The target was LolA, the outer membrane lipoprotein carrier protein, here from Gammaproteobacteria; it ferries lipoproteins across the periplasm to the outer membrane.

Target sequence: MAALSLALLAMSLAKPAPCGQFEQQKMLPGLSKPLVSPGRYGLRDGALVWHSLSPFESTLIIKGSGLYQQLPGQEPVQLASADNPLVASLASLLPAVIQGDQAALETHFVVSQEAAGLRLVPKDALLKAALEAIDVEGQPPALIRMLEPQGGQTLIQLTPGTCQ

The binder was a nanobody, a single antibody domain that reaches its target mainly through three loops, CDR1, CDR2 and CDR3.

Starting design: EVQLVESGGGTVQPGGSLRLSCEVSGTTLYELMLGWDRQAPGKQRELVATIDSGGIARYADSVKGRFAISRDKDKNTVYLEMNNLKPEDTAVYYCDVILFDDDGDTVFESWGQGTQVTVSS

Modelled complex:
Amino acid sequence: MAALSLALLAMSLAKPAPCGQFEQQKMLPGLSKPLVSPGRYGLRDGALVWHSLSPFESTLIIKGSGLYQQLPGQEPVQLASADNPLVASLASLLPAVIQGDQAALETHFVVSQEAAGLRLVPKDALLKAALEAIDVEGQPPALIRMLEPQGGQTLIQLTPGTCQ
Amino acid sequence: EVQLVESGGGTVQPGGSLRLSCEVSGTTLYELMLGWDRQAPGKQRELVATIDSGGIARYADSVKGRFAISRDKDKNTVYLEMNNLKPEDTAVYYCDVILFDDDGDTVFESWGQGTQVTVSS
């Protein structure tokens, strides 16, 4: 019983790293249409790799507290903009949402269960200035909706798939 | 300065086809999204189709399966193939581009003058 329960818990905690495709829609001020960024994502060796195909091909690498960007043909560089509250919030958020790590989410957010999924509300003032709320729908997560205080929105649709 | 020149509009019978072209010229700006909007008399302008820099096309539900957007990078031209045209497709069609200016780190949108498409009653 204890050995089986421990094995089941270990298997639960070590669920296959989620990989798949994403589609991000970002509504910028002054535009009549959202910018759509398709890509692929995967968790590898404790890092989230977020590879955008357009409008510019780029790779975002999130490992621990480090946030890195890799452009085609270049070495990864640590982003100075990691101190931007929105960028930092997205960097800490995406791995925790994809992994289902509610404890990690609760570090920076008040997490509440809603009928459609989870609602995340920032705890501290710097995050609140950039981010009103985040809605996460689906199990596994399929839709992430980021709401900004001035009405801007970022919508991320996840489609689970292979890690290749 | 970005310049957008549309062509290919005209009058066709229901069920007919047209091909719209938009030639994009200007400075060394990056084209994030190219597309077509339309505005029918008495209605608001609406999105018809877009194609992003990675070649991903998207369509309004009302035109899916009938319209196809494409681009020719060599000619700096975006096309809209319109098939099985219906009277409700009658509108002025506008070329629409979203551009990135690397020097200013700015994104902006620009529209053409429009070309009339009329599907006869």

Residues were numbered sequentially along each chain, not by an antibody scheme. Every structure here was modelled, and whether a replacement strengthened, weakened or preserved binding was likewise judged by computation, not at the bench.

The starting design sat across target loop residues 28 to 33, the neighbouring strand at Leu35 and Val36, and a second loop at Ser54, Pro55 and Phe56. Target Lys33 was a hub: the binder's Asp37, Asp96 and Glu109 formed salt bridges with it, while Met33, Leu47 and Thr50 packed against it. Glu109 also hydrogen-bonded to target Ser32, and Trp111 lay against that same serine. CDR1 residues Tyr30 and Leu32 covered target Phe56, and CDR2 residues Asp52 and Ser53 hydrogen-bonded to the second loop. Arg58 paired with target Glu23 and packed on Val36. In CDR3, Ile98 and Val107 met the greasy side chains of Leu28, Leu31 and Leu35.

This design was the first template; each round altered the best design so far.

## Round 1: positions 32, 52 and 109

The replacements were methionine in place of Leu32 (CDR1), serine in place of Asp52 (CDR2) and isoleucine in place of Glu109 (CDR3). Together they were predicted to bind far worse, so the template stayed. Leu32 had packed on target Leu35, Pro55 and Phe56, Asp52 had bonded to Ser54, and Glu109 had held Ser32 and Lys33. The model of the variant gave no dependable placement. Isoleucine's lack of charge probably mattered beside Lys33, but the three changes were not separated.

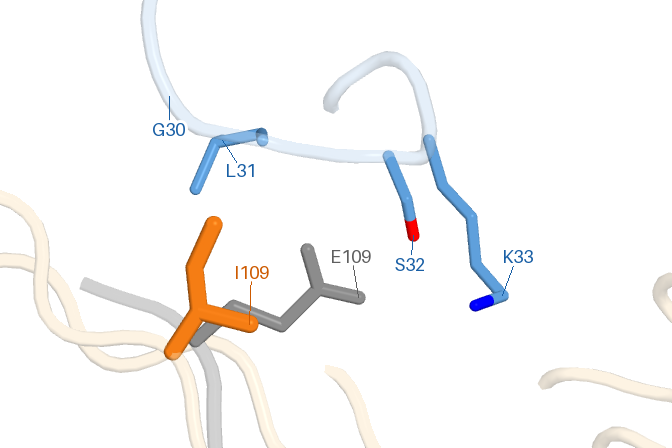
Isoleucine in place of the binder's Glu109, laid onto the earlier design's pose, with the old side chain gray, the new one orange and target Gly30, Leu31, Ser32 and Lys33 blue. The close-ups each come from a single predicted structure, whose polar contacts are dashed; the description keeps to bonds found in a majority of the models.

## Round 2: position 100

Leucine in place of Phe100, in CDR3, was expected to hurt binding badly, and the template was kept. Phe100 had only grazed target Phe56, yet the variant's complex could not be modelled with confidence. Leucine is smaller and not aromatic, but so slight a contact does not explain so large a loss.

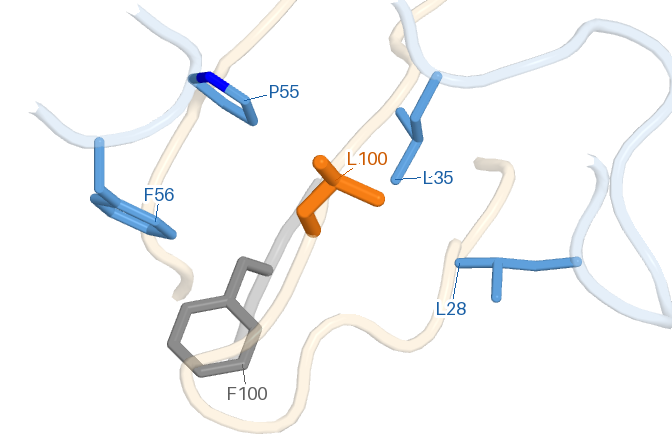
Leucine in place of the binder's Phe100, laid onto the earlier design's pose, near target Leu28, Leu35, Pro55 and Phe56.

## Round 3: position 109

Glutamine in place of Glu109 was tried alone, and it was predicted to bind far worse; the template did not change. The glutamate had made a salt bridge with target Lys33 and hydrogen bonds to Ser32, both to its side chain and to its backbone. Glutamine is nearly the same size and still polar, but it is neutral. The missing negative charge is therefore the likeliest reason that no trustworthy pose emerged.

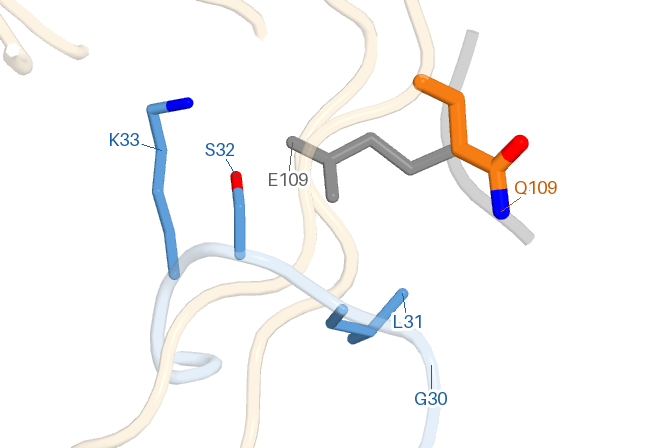
Glutamine in place of the binder's Glu109, laid onto the earlier design's pose, near target Gly30, Leu31, Ser32 and Lys33.

## Round 4: positions 96 and 100

Two CDR3 replacements came together: arginine in place of Asp96 and valine in place of Phe100. The pair was expected to hurt severely, and the template remained as it was. Asp96 had formed a salt bridge with target Lys33, whereas Phe100 had merely brushed Phe56. Arginine would set positive charge near positive charge, a plausible cause of the uncertain pose, though valine's share is unknown.

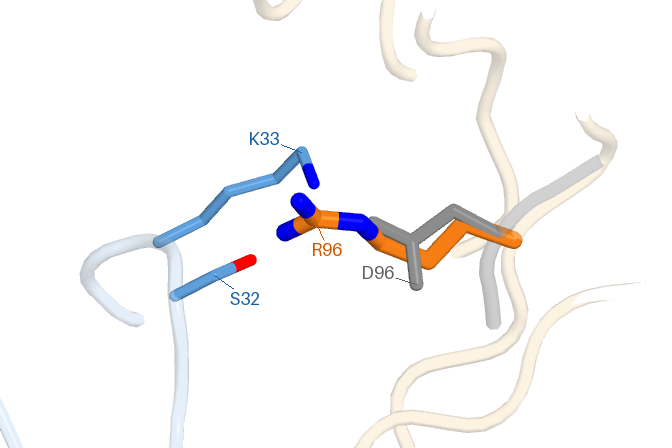
Arginine in place of the binder's Asp96, laid onto the earlier design's pose, near target Ser32 and Lys33.

## Round 5: positions 33, 100 and 103

Glutamate in place of Met33 (CDR1) was combined with tyrosine in place of Phe100 and glutamate in place of Asp103 (both CDR3). This trio, too, was predicted to bind far worse, leaving the template in place. Met33 had packed on target Lys33, Phe100 had touched Phe56 only lightly, and Asp103 had no lasting contact. An acid near a lysine might look favourable, so the contacts do not explain why the binding pose became unreliable.

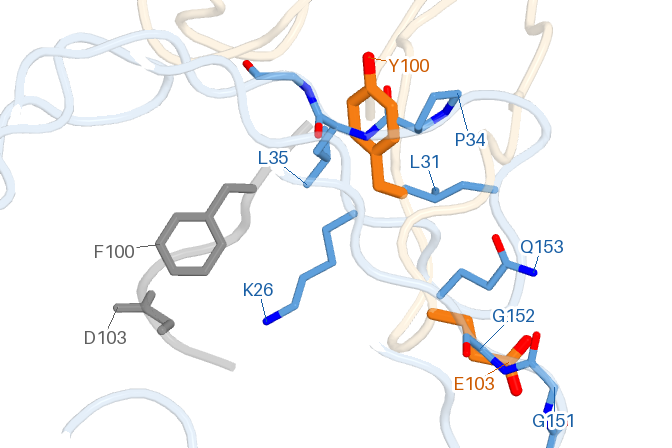
Tyrosine in place of the binder's Phe100 and glutamate in place of Asp103, laid onto the earlier design's pose, near target residues including Leu31, Pro34, Leu35 and Val36.

## Round 6: positions 100 and 109

Isoleucine in place of Phe100 and tryptophan in place of Glu109 changed CDR3 at two points. The outcome was a large predicted loss of binding, and the template carried on. Glu109 had again been the residue bonded to target Ser32 and Lys33; Phe100 had added little. Tryptophan is bulky and uncharged, so it could not replace the salt bridge, which may be why the model lost its footing.

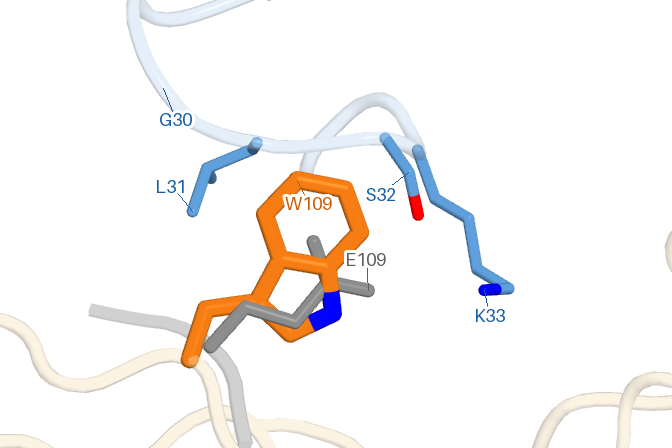
Tryptophan in place of the binder's Glu109, laid onto the earlier design's pose, near target Gly30, Leu31, Ser32 and Lys33.

## Round 7: positions 50, 96 and 98

Glutamine in place of Thr50 (CDR2) joined threonine in place of Asp96 and valine in place of Ile98 (both CDR3). The set was predicted to bind far worse, and the template was retained. Thr50 had packed on target Lys33, Asp96 had paired with that lysine, and Ile98 had nestled against Leu31 and Leu35. Threonine's lack of charge at 96 probably contributed to the unsettled pose, but the effects cannot be divided.

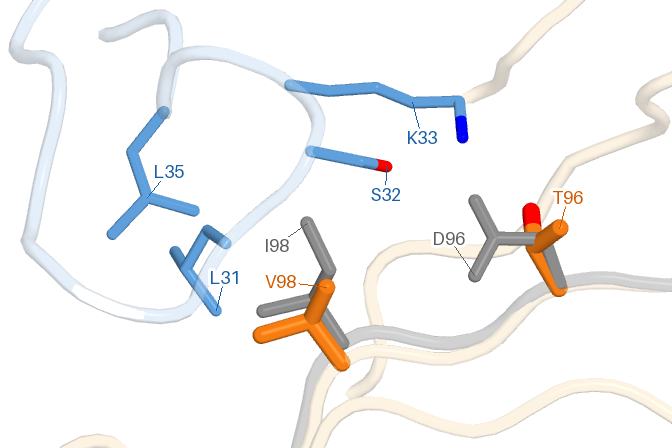
Valine in place of the binder's Ile98 and threonine in place of Asp96, laid onto the earlier design's pose, near target Leu31, Ser32, Lys33 and Leu35.

## Round 8: position 52

Threonine in place of Asp52, in CDR2, was expected to leave binding about the same, so it was not carried forward. The aspartate's hydrogen bond to target Ser54 gave way to packing on that serine, and the binder's Leu32 lost its contact with Phe56. Threonine is uncharged but still small and polar, which suggests that a negative charge was not essential here.

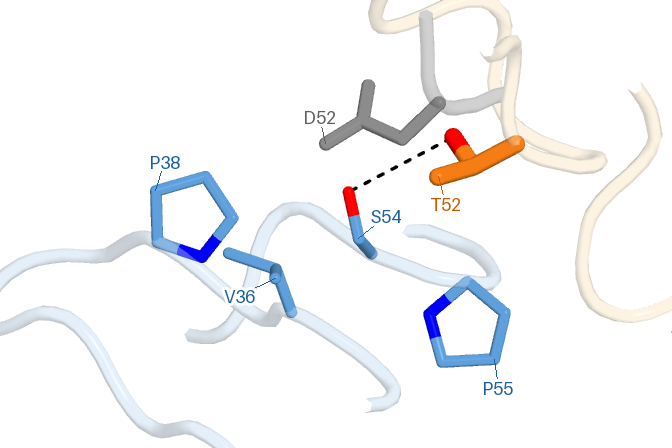
Threonine in place of the binder's Asp52, near target Val36, Pro38, Ser54 and Pro55.

## Round 9: positions 56 and 103

Leucine in place of Ile56 (CDR2) came with serine in place of Asp103 (CDR3). The pair was predicted to bind better, and both replacements entered the template. Ile56 had scarcely met target Pro38; Leu56 packed on it firmly. Asp52 also gained packing on Pro55, while position 103 touched nothing steadily before or after. The better greasy contact at 56 offers a likely reason, though the two were not tested apart.

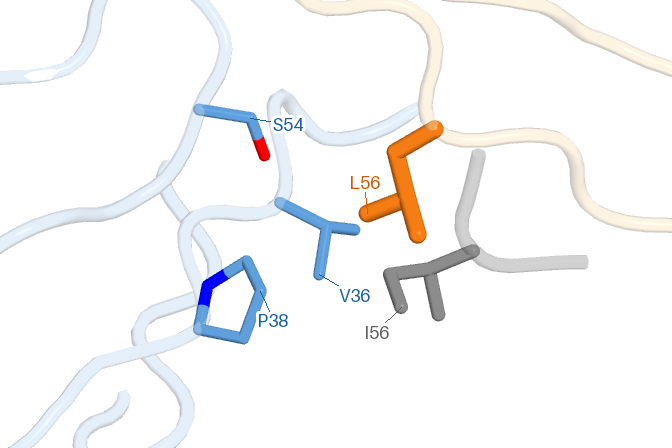
Leucine in place of the binder's Ile56, near target Val36, Pro38 and Ser54.

## Round 10: positions 54, 56 and 57

Three CDR2 neighbours changed: glutamine in place of Gly54, isoleucine in place of Leu56 and isoleucine in place of Ala57. Binding was predicted to be essentially unchanged, and the template was kept. The backbone hydrogen bond between Gly54 and target Pro55 was replaced by Gln54 packing on Ser54. Ile56 still packed on Pro38, and residue 57 had no steady contact. Ile98 gained Lys33, but Tyr30, Met33 and Asp52 lost contacts with Phe56, Leu35 and Pro55. Gains and losses may simply have balanced.

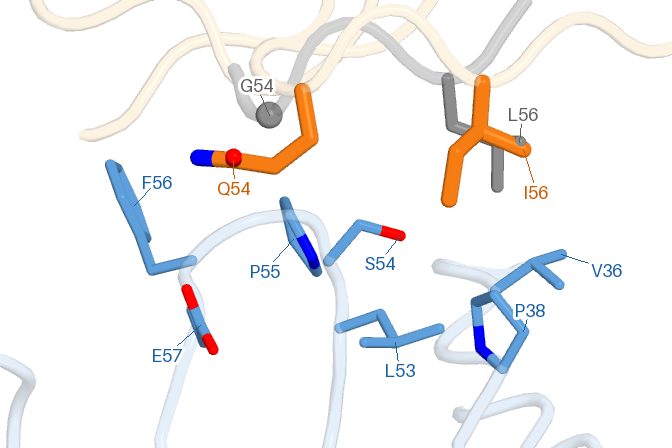
Glutamine in place of the binder's Gly54 and isoleucine in place of Leu56, near target residues including Val36, Pro38, Ser54, Pro55 and Phe56.

## Round 11: position 100

Leucine in place of Phe100 was tried again, now on the improved template. It was still expected to hurt binding greatly, and the template stood. Phe100 had no steady contact with the target in this version, yet the variant again gave no convincing pose. The contacts do not account for that; a role in shaping the CDR3 loop is possible but was not shown.

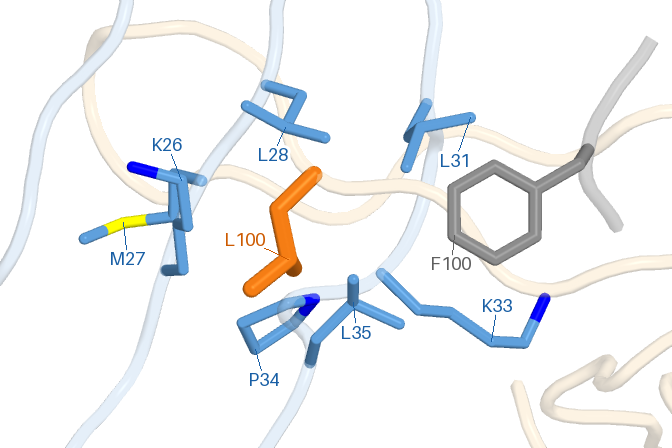
Leucine in place of the binder's Phe100, laid onto the earlier design's pose, near target residues including Leu28, Leu31, Lys33 and Leu35.

## Round 12: positions 50 and 53

Isoleucine in place of Thr50 and glycine in place of Ser53 both fell in CDR2. Together they were predicted to bind far worse, and neither was kept. Thr50 had packed on target Lys33; Ser53 had hydrogen-bonded to the backbone of Pro55 and packed on Phe56. Glycine has no side chain with which to do either, a probable part of the failure to find a firm pose, although Ile50 may have shared in it.

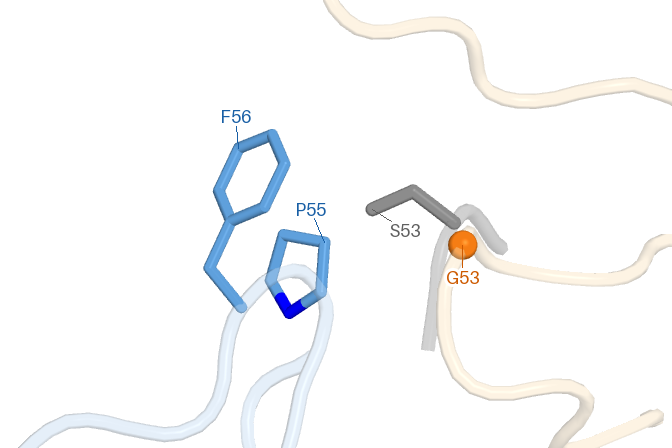
Glycine in place of the binder's Ser53, laid onto the earlier design's pose, near target Pro55 and Phe56.

## Round 13: position 31

Isoleucine in place of Glu31, in CDR1, was expected to help, and it joined the template. Neither the glutamate nor the isoleucine had a steady contact with the target, and no other contact changed. The interface therefore does not explain the gain.

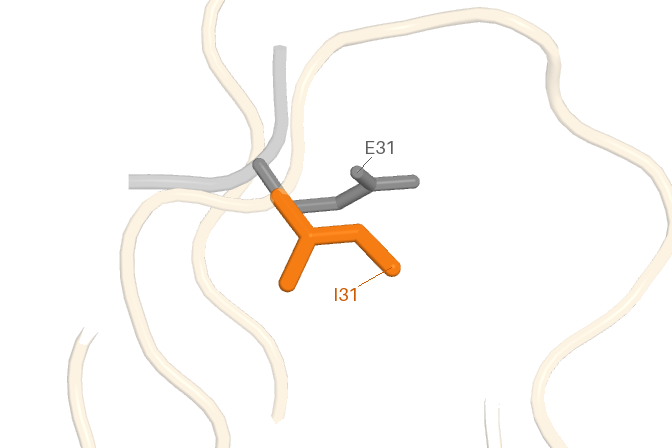
Isoleucine in place of the binder's Glu31, with no target residue close enough to be drawn.

## Round 14: positions 58 and 98

Tyrosine in place of Arg58 (CDR2) was paired with threonine in place of Ile98 (CDR3). The combination was predicted to bind far worse, and the template was unchanged. Arg58 had paired with target Glu23 and packed on Val36; Tyr58 held neither. Ile98 had packed on Leu31 and Leu35, but Thr98 only skimmed Leu35. Glu109 gained packing on Leu31. Lost charge at 58 and a smaller, more polar residue at 98 could both have contributed.

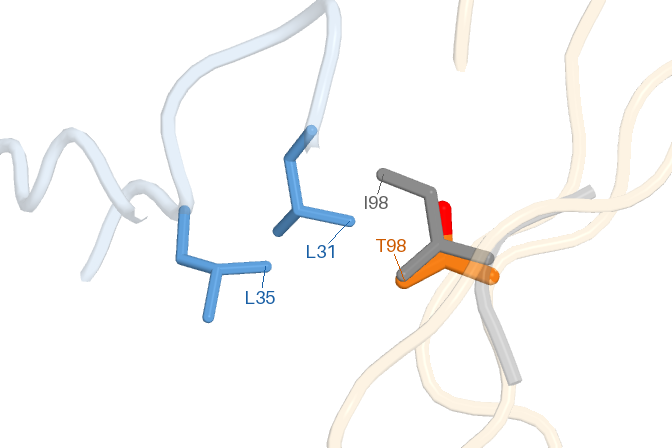
Threonine in place of the binder's Ile98, near target Leu31 and Leu35.

## Round 15: positions 56 and 58

Glutamine in place of Leu56 and tyrosine in place of Arg58 altered one edge of CDR2. This was expected to hurt a great deal, so the template was left alone. Leu56 had packed on target Pro38, while Gln56 made only a faint touch on Ser54. Tyr58 kept Val36 but not the salt bridge with Glu23. Thr50 lost Lys33, which Ile98 picked up. A polar side chain probably suited the greasy patch poorly, though the two changes remained entangled.

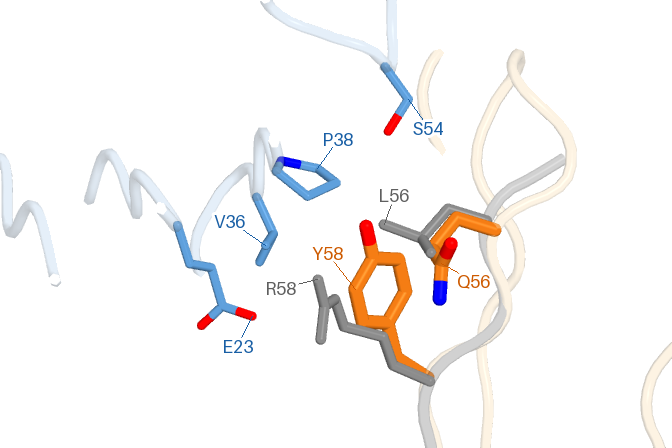
Tyrosine in place of the binder's Arg58 and glutamine in place of Leu56, near target Glu23, Val36, Pro38 and Ser54.

## Round 16: positions 32, 56 and 108

Glycine in place of Leu32 (CDR1), phenylalanine in place of Leu56 (CDR2) and leucine in place of Phe108 (CDR3) were introduced together. They were predicted to bind far worse, and the template persisted. Leu32 had packed on target Leu35 and Phe56; Gly32 barely reached Pro55. Phe56 of the binder kept Pro38 and added Leu53, and Phe100 gained Leu35 and Pro55. Position 108 mattered little by contact. Glycine's missing side chain is a likely factor, not a proven one.

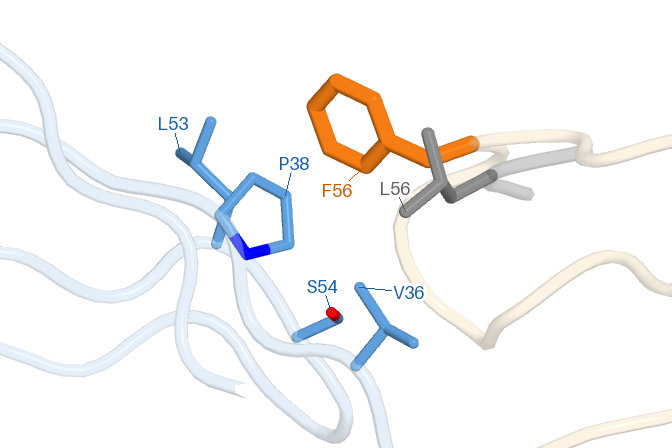
Phenylalanine in place of the binder's Leu56, near target Val36, Pro38, Leu53 and Ser54.

## Round 17: positions 30, 57 and 100

Phenylalanine in place of Tyr30 (CDR1), isoleucine in place of Ala57 (CDR2) and leucine in place of Phe100 (CDR3) made up this set. It was predicted to bind better, and all three became part of the template. Phe30 still packed on target Phe56, as an aromatic ring without the hydroxyl could. Ile57 had no steady contact, and Leu100 barely met Phe56. Leu56 gained Val36, while Val107 lost Leu28. These modest shifts do not show which replacement helped.

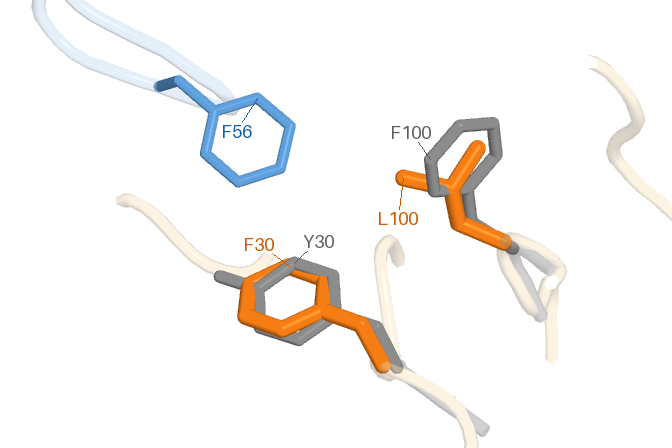
Phenylalanine in place of the binder's Tyr30 and leucine in place of Phe100, near target Phe56.

## The final design

The template after round 17 was the best design overall, predicted to bind far better than the starting design. It carried Phe30, Ile31, Leu56, Ile57, Leu100 and Ser103.

Final design: EVQLVESGGGTVQPGGSLRLSCEVSGTTLFILMLGWDRQAPGKQRELVATIDSGGLIRYADSVKGRFAISRDKDKNTVYLEMNNLKPEDTAVYYCDVILLDDSGDTVFESWGQGTQVTVSS

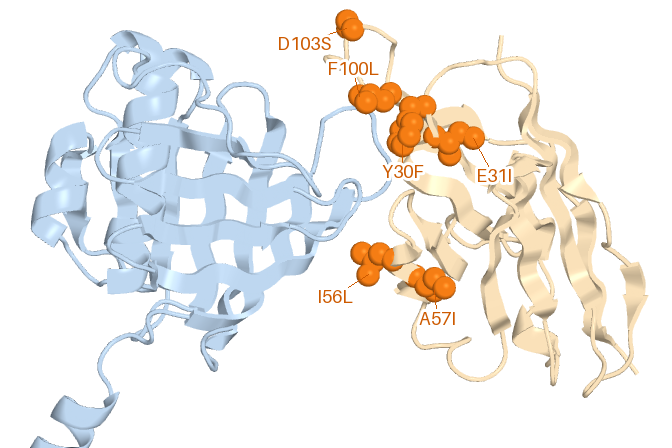
The whole final complex, with the target pale blue, the binder pale orange and the side chains that differ from the start shown as orange spheres.

## What this target wants from a binder

The predictions favored acids around target Lys33. Glu109 had the clearest case: even neutral glutamine, tried alone, was expected to hurt badly. Asp96 looked similar, but its replacements always came with others. Asp37 kept its salt bridge and was never tested.

Around target Pro38 and Val36, position 56 favored a mid-sized greasy side chain. Leucine arrived in a gain and isoleucine in a tie, whereas glutamine and phenylalanine appeared only in losing sets. Leu32 and Ile98 also seemed best left greasy and full-sized, and position 30 aromatic, facing target Phe56. Beside that loop, Ser53 seemed worth keeping for its hydrogen bond, while position 52 tolerated threonine. Arg58 was best left alone, since tyrosine there twice accompanied a large loss.

Two positions resisted a contact-based rule. Isoleucine at 31 was expected to help without touching the target. Leucine at 100 was expected to hurt when alone, yet belonged to a set that helped, so its effect may depend on its surroundings. Above all, the predictions advised against removing the negative charge at 109, and urged caution with polar or missing side chains where the target is greasy.